The starting design is a 125-residue nanobody that sits against a largely helical patch of a DUF721 domain-containing protein from unclassified Alphaproteobacteria. Nothing here has been measured: the structures and all effects on binding are model predictions.

Target sequence: MKNFKKINELFSNITKQIYKRHDNNFLIILDNWKLIVGNHLSNKSFPKKLNKDNTLIVMVDNEYLLDFQYQTENFKKKINALLESNTICKIKY

Starting nanobody: QVQLVESGGGVVQPGRSLRLSCAASGSTGITLRMGWYRQAPGKQRELVASILRNGIILNYADSVKGRFTISRDNSKNTMYLQMNSLKPEDTAVYYCYALVAFEDSGGPYDWYLYWGQGTQVTVSS

Here is the predicted structure of the unmutated complex.
């Protein structure tokens, strides 16, 4: 029996109310940025800020912007899986 | 593939302690986060505790704060849940889970969530 699910297929039904650690959430995203976006794209970007409305602001080298935009939903799912919540609602570039 | 094997469950009297262990095997990936959830009969699954790979504790359920302690030993790829002052309300099947990242072809990481088959904890007089 398979006891696993690939994260890009991870459903958004984790609904547990978790104590909010907003400042720590940004540091957790920053610490794991390479694992979230991959080795190549991490060298072309950095997370700049997590707003109070849970929008993540990401600086991206212009030539890679479309690559990031196409993968935005995958990145959101990974971040929320990492934070064990539906915290991140939007990523802005 | 990662396999997670829980151990340490059992039947104990209220006020006693148990220590659950979850050993991860077969992994060459990075275990980003491990944790425990539990499910009592007729109840929804509840997140109990979770811990990041750098040792930061991400969550405790309110019902277990001050009584349960999560920890991990990265050298043994094993996570522990020390359960003190057990109550009948803690009776459940406890499942460990792990979020693991694998590098695919030198580029992006594929993330998987793995879970064990569960270990029964019963707290009764």
């Amino acid at each position: 029996m398979k006891n696993f699910k690939k994260i890009n297929e991870l459903f958004s039904n984790i609904t547990k109310q978790i104590y909010k650690r907003h400042d720590n959430n940004f540091l957790i995203i920053l610490d794991n940025w390479k694992l979230i976006v991959g080795n190549h794209l991490s060298n072309k970007s950095f997370p700049k800020k997590l707003n109070k409305d849970n929008t993540l602001i990401v600086m991206v080298d212009n030539e890679y912007l479309l690559d990031f935009q196409y993968q935005t939903e995958n990145f959101k799912k990974k971040i929320n899986a990492l934070l064990e919540s539906n915290t991140i609602c939007k990523i802005k570039y | 593939q990662v396999q997670l094997v829980e151990s340490g469950g059992g039947v104990v009297q209220p006020g006693r302690s148990l220590r659950l262990s979850c050993a991860a095997s077969g992994s060459t990936g990075i275990t980003l986060r491990m944790g425990w959830y539990r499910q009592a009969p007729g109840k929804q699954r509840e997140l109990v505790a979770s811990i990041l790979r750098n040792g930061i504790i991400l969550n405790y359920a309110d019902s277990v704060k001050g009584r349960f302690t999560i920890s991990r030993d990265n050298s043994k790829n094993t996570m522990y849940l020390q359960m003190n002052s057990l109550k009948p309300e803690d009776t459940a099947v406890y499942y460990c889970y792990a979020l693991v990242a694998f590098e695919d072809s030198g580029g992006p990481y594929d993330w998987y969530l793995y879970w064990g088959q569960g270990t029964q904890v019963t707290v009764s007089s």

Numbering is sequential along each chain, not an antibody scheme. In CDR1, I30 and L32 rest on target L35, while R33 forms a salt bridge with target E84. CDR2 hydrogen-bonds to that glutamate through S50 and N59. CDR3 tucks W111 among target I7, L35, I36, K78 and L82, then runs alongside the target's N-terminal stretch. Each mutant is built on, and compared with, the best design so far, which I call the reference.

I56→R in CDR2 is predicted to bind more strongly than the starting design. The isoleucine has no lasting contact, whereas arginine hydrogen-bonds to target N24 and lies against I28, probably helped by its reach and polar tip. This mutant becomes the reference.

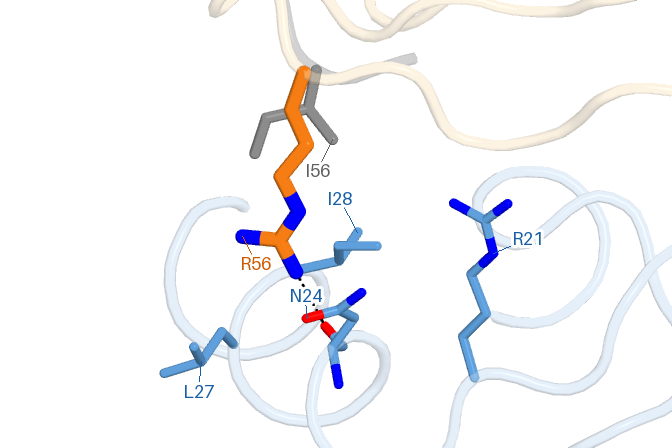
I56→R near target R21, N24, L27 and I28, with the old side chain gray, the new one orange and target residues blue. These views use one predicted model apiece and draw its polar contacts as dashes; the text follows the consensus of the predictions, so the two can differ.

N59→D in CDR2 comes with a large predicted loss of affinity. Asparagine touches target I18 and hydrogen-bonds to E84; aspartate keeps neither contact. The likely problem is that a hydrogen-bond donor has become a negative charge beside another carboxylate.

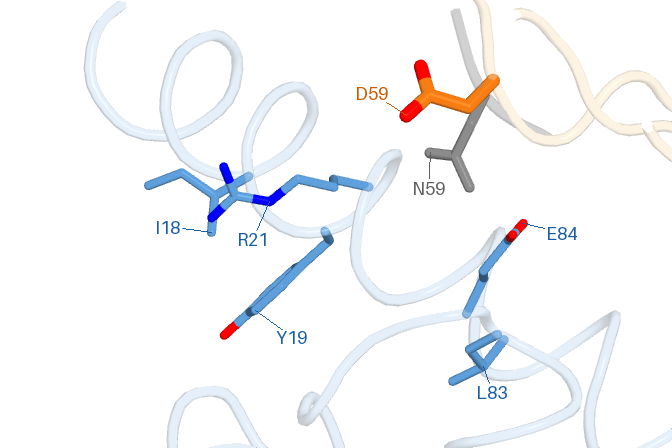
N59→D with target I18, Y19, R21, L83 and E84.

R53→Y, also in CDR2, produces looser modelled binding than the reference. The arginine's hydrogen bond to target N32 disappears, and the stiffer aromatic side chain finds no partner.

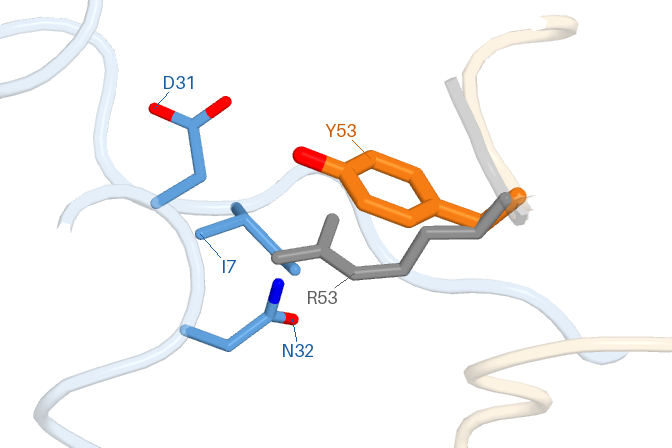
R53→Y near target I7, D31 and N32, with the old binder laid onto the new pose.

The mutant pairing R33→N in CDR1 with P108→N in CDR3 is predicted to bind more strongly. N33 gives up the salt bridge and the bond to target A81, but hydrogen-bonds to target E84 and the L82 backbone while nestling against L82. Position 108 only grazes the target either way, though neighbouring G107 gains a backbone bond to target N39, perhaps because removing proline frees the loop. The credit cannot be divided, and both replacements enter the reference.

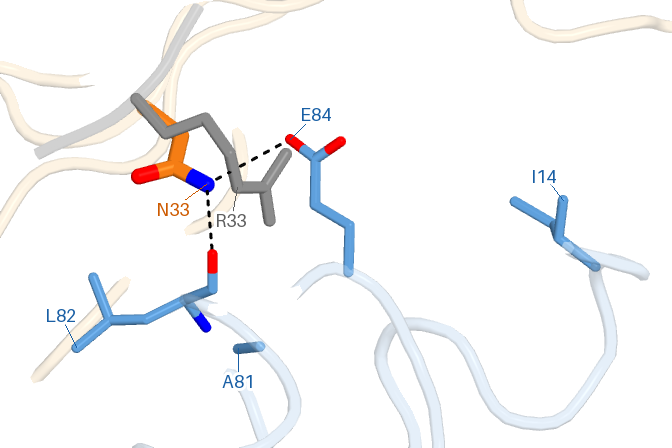
R33→N with target I14, A81, L82 and E84.

For S50→P with L52→Y in CDR2, the prediction is a steep drop in affinity. Y52 keeps the contact with target I28 and adds a bond to N32, but proline cannot donate serine's hydrogen bond to target E84. Binder R56 also loses target N24. Either the missing hydroxyl or a strained CDR2 could be responsible.

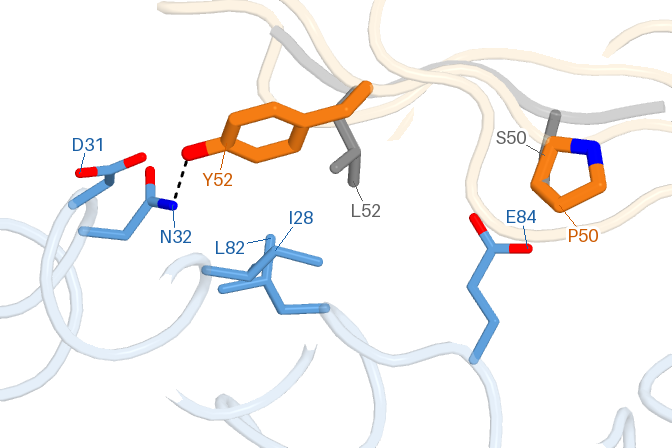
S50→P and L52→Y with target I28, D31, N32, L82 and E84.

I30→V in CDR1 with L113→D in CDR3 gives roughly equivalent computed binding, so the reference stays. Valine still reaches target L35. D113 loses leucine's backbone pairing with target K5 and its contact with L10, and the pose shifts. The contacts don't explain why this costs so little.

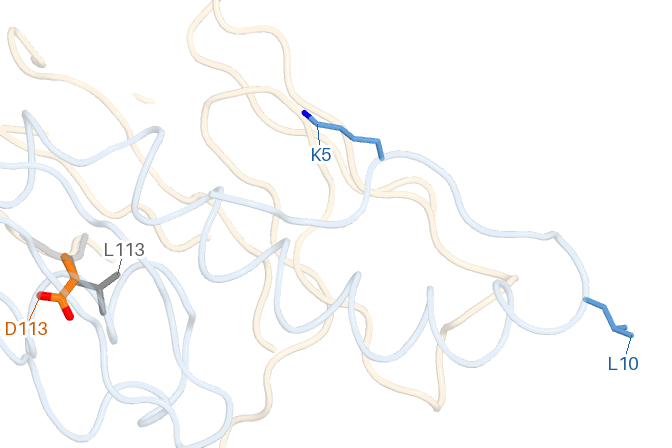
L113→D with target K5 and L10.

Combining N33→R with L113→D yields a mutant expected to bind more strongly than the reference. Arginine recovers its salt bridge to target E84 and bonds to the backbones of both A81 and L82, while framework Y37 gains a bond to that glutamate. D113 again lets go of the target. Since L113→D was just part of a neutral pair, arginine is a plausible contributor, although it isn't tested alone. Both replacements are carried forward.

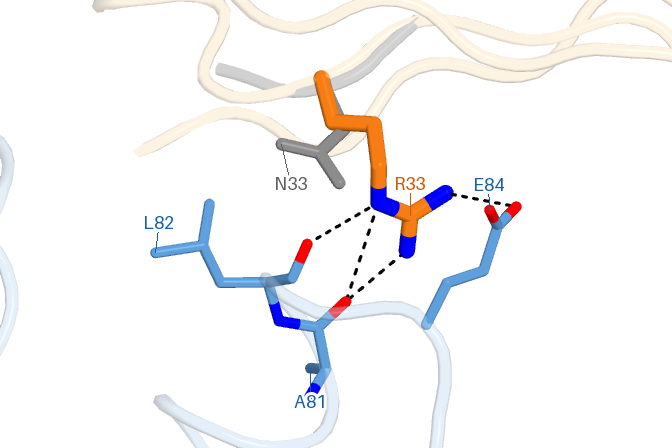
N33→R with target A81, L82 and E84.

I57→V in CDR2 plus S105→A in CDR3 registers as little change in predicted affinity. Neither position holds on to the target before or after, and the pair is not kept.

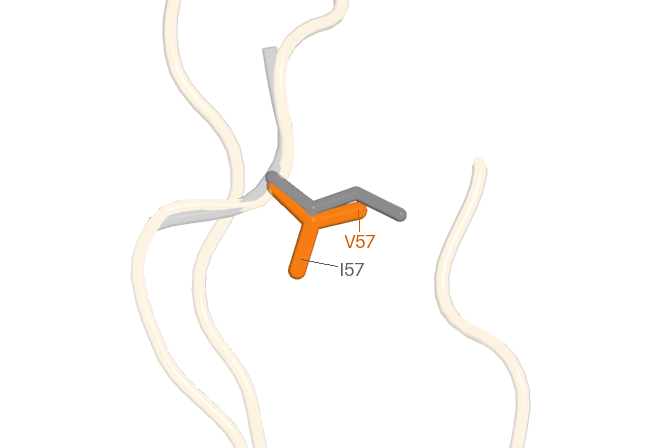
I57→V, with no target residue close enough to draw.

S50→Y together with W111→E produces far looser predicted binding. In the reference, S50 bonds to target E84, and W111 lies among target L35, I36, K78 and L82 while bonding to the L35 backbone. The mutant cannot be placed reliably, so its contacts are unknown. A charge in that greasy site and a bulky ring in place of serine are both reasonable suspects.

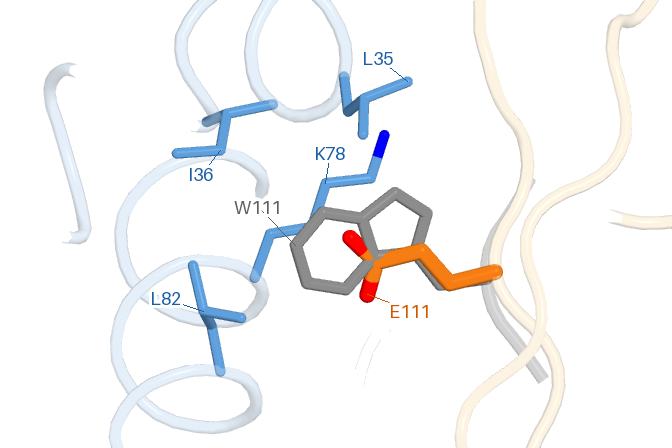
W111→E laid onto the earlier design's pose, with target L35, I36, K78 and L82.

The CDR1 mutant L32→T is modelled as binding less strongly. Leucine sits against target L35, whereas threonine merely brushes L35 and L82. It is probably too short and polar to cover this hydrophobic spot.

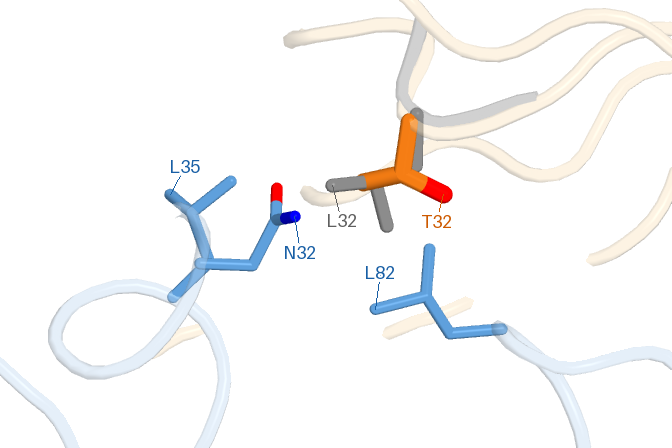
L32→T with target N32, L35 and L82.

With N54→D in CDR2 and S105→A, expected affinity is about unchanged, and the reference stands. N54 skims target D31, so aspartate puts like charges close together. Binder R53 loses its bond to the D31 backbone, but binder R56 gains a salt bridge to that residue, which may compensate. Position 105 stays out of contact.

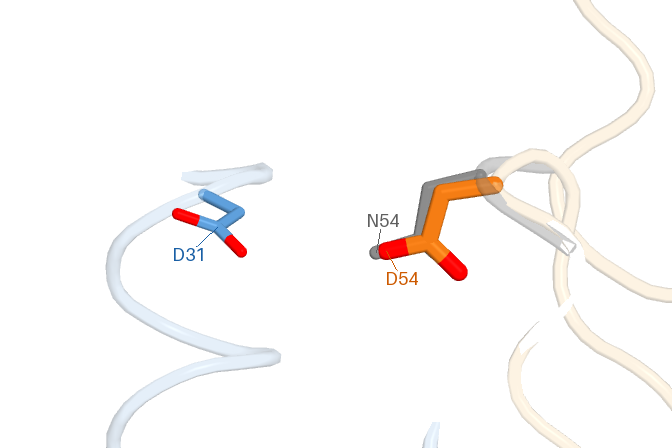
N54→D beside target D31.

N54→D paired instead with D104→N in CDR3 gives about the same computed binding as the reference and is not adopted. Position 104 has no stable contact in either form. D54 again sits near target D31 and binder R53 loses the same bond, this time without a new salt bridge, so the charge may simply be tolerated here.

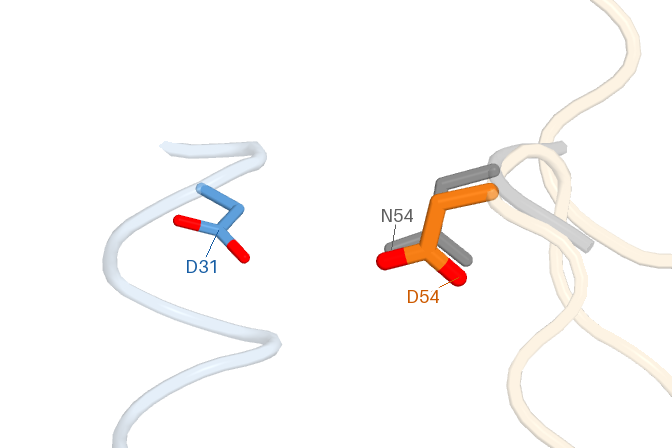
N54→D in this pairing, with target D31.

I30→V alone is predicted to bind about as strongly as the reference. Both side chains lean on target L35, suggesting that isoleucine's extra carbon adds little. The reference keeps I30.

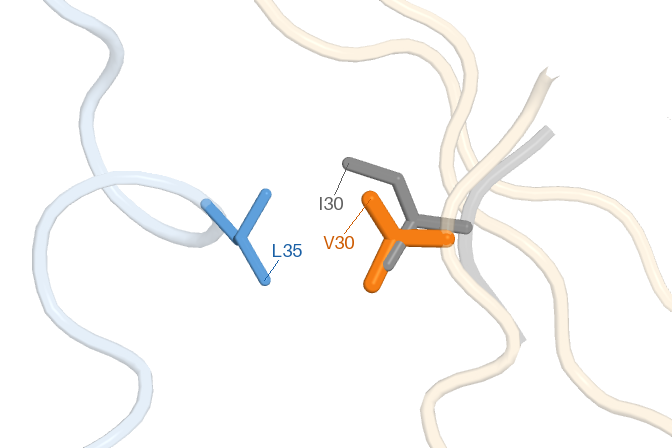
I30→V with target L35.

R33→E with N59→L brings a large computed loss of affinity. Both original residues engage target E84, and R33 also bonds to the backbone of target A81 and L82. No trustworthy pose emerges, but glutamate would be expected to repel E84, and leucine's side chain cannot hydrogen-bond to it.

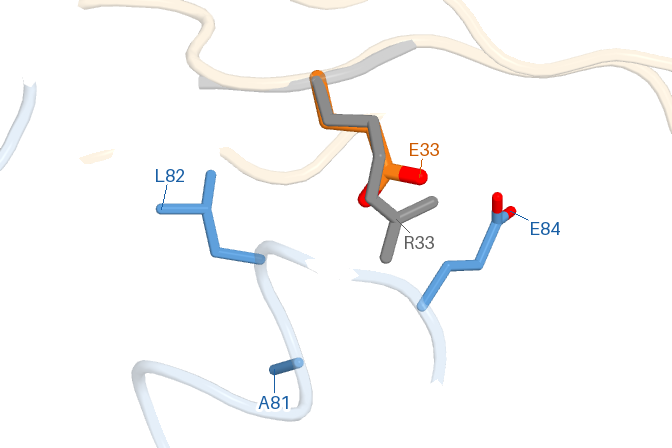
R33→E laid onto the earlier design's pose, with target A81, L82 and E84.

R33→G with N59→Y produces much looser modelled binding, again with an uncertain placement. Glycine has no side chain to take over arginine's bonds, and tyrosine may not fit where asparagine meets target E84. No negative charge is added here, so disturbing these two partners seems costly even without repulsion.

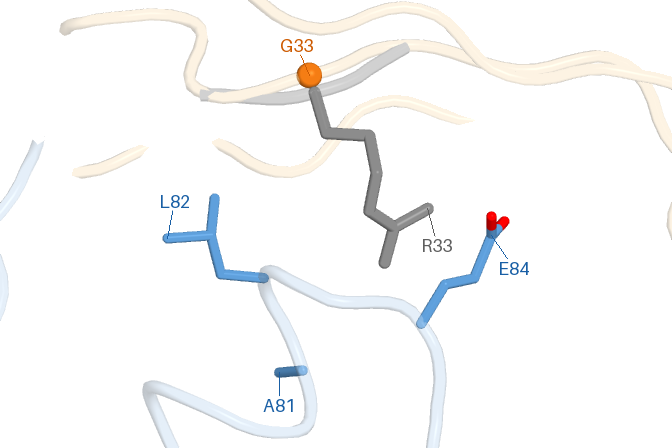
R33→G laid onto the earlier design's pose, with target A81, L82 and E84.

The CDR2 mutant carrying L52→M and R53→Y is predicted to bind far less strongly. Position 52 moves from target I28 to L82, tyrosine forfeits arginine's bonds to target N32 and the D31 backbone, and binder N59 loses target E84. This agrees with the earlier R53→Y result, though methionine's share is not isolated.

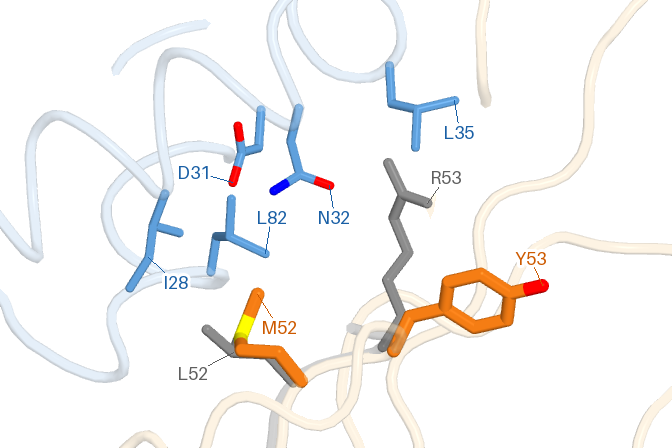
L52→M and R53→Y with target I28, D31, N32, L35 and L82.

For S50→N with N59→D, the prediction is lower affinity. Both original hydrogen bonds to target E84 vanish: N50 only grazes it, and D59 makes no lasting contact. Binder R33 loses its salt bridge too. As before, an acid at 59 appears to suit this neighbourhood poorly, although N50 may also matter.

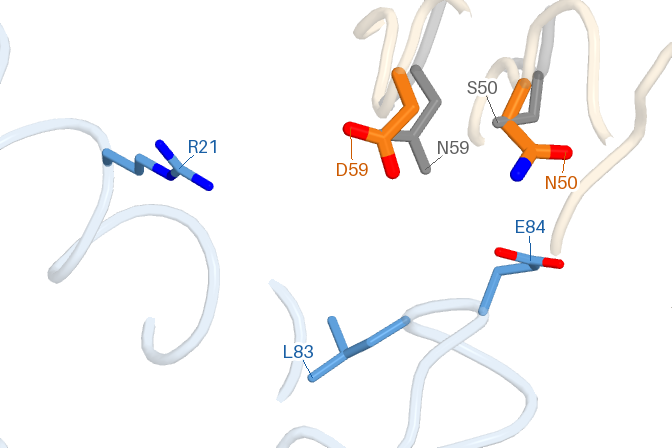
S50→N and N59→D with target R21, L83 and E84.

I57→V by itself gives essentially equivalent modelled binding and is not kept. Neither side chain engages the target, which fits the earlier neutral pair containing this replacement.

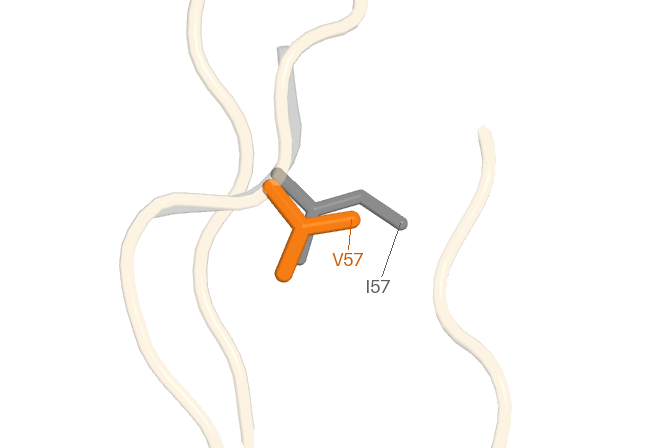
I57→V, with no target residue near enough to show.

The L32→N mutant is expected to bind far less strongly than the reference. The new asparagine hydrogen-bonds to target N32 but gives up leucine's contact with target L35, and binder R53 loses its bonds to target D31 and N32. As with threonine, a polar side chain seems a poor substitute, and this one may also displace a useful neighbour.

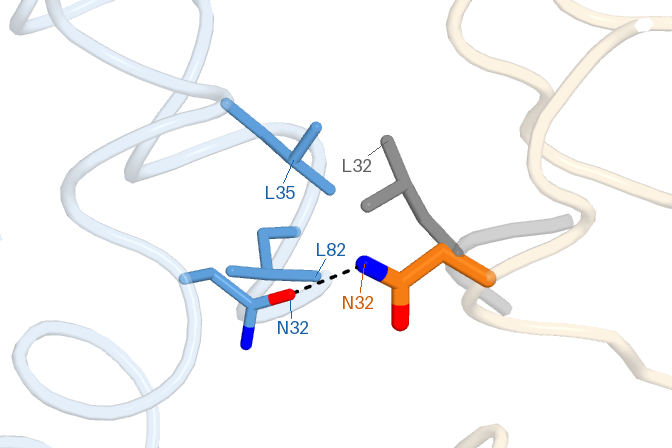
Binder L32→N with target N32, L35 and L82.

The best design overall carries I56→R, P108→N and L113→D, with position 33 back to its original arginine. It is predicted to bind far better than the start, and its interface is modelled with confidence.

Final nanobody: QVQLVESGGGVVQPGRSLRLSCAASGSTGITLRMGWYRQAPGKQRELVASILRNGRILNYADSVKGRFTISRDNSKNTMYLQMNSLKPEDTAVYYCYALVAFEDSGGNYDWYDYWGQGTQVTVSS

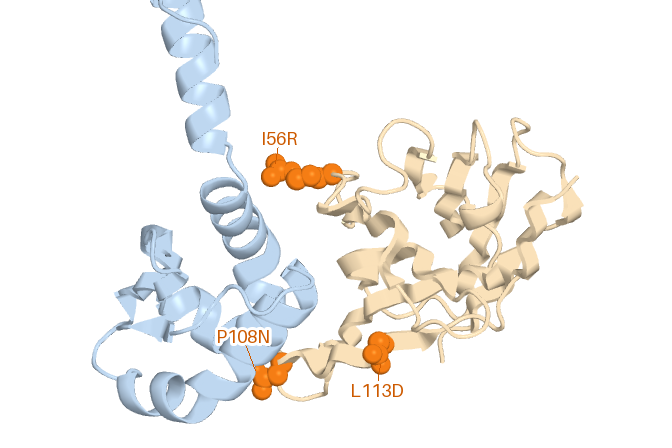
The final complex, with the target pale blue, the binder pale orange and side chains that differ from the start as orange spheres.

The predictions favor a binder that surrounds target E84 with hydrogen-bond donors, here R33, Y37, S50 and N59, with asparagine also workable at 33. They favor hydrophobic cover for target L35 and its neighbours, supplied by leucine at 32, isoleucine or valine at 30, and the rings of Y109 and W111, although neither ring is tested alone. Long donors suit CDR2, where R53 reaches target D31 and N32 and R56 reaches target N24. Binder positions 54, 57, 104, 105 and 113 appear to tolerate the replacements tried.

The changes to avoid, on these predictions, are an acid at binder position 59, a small polar residue at 32 and tyrosine at 53. On the evidence of paired replacements only, it is also best to avoid glutamate or glycine at 33, glutamate at 111, and giving up S50 or L52.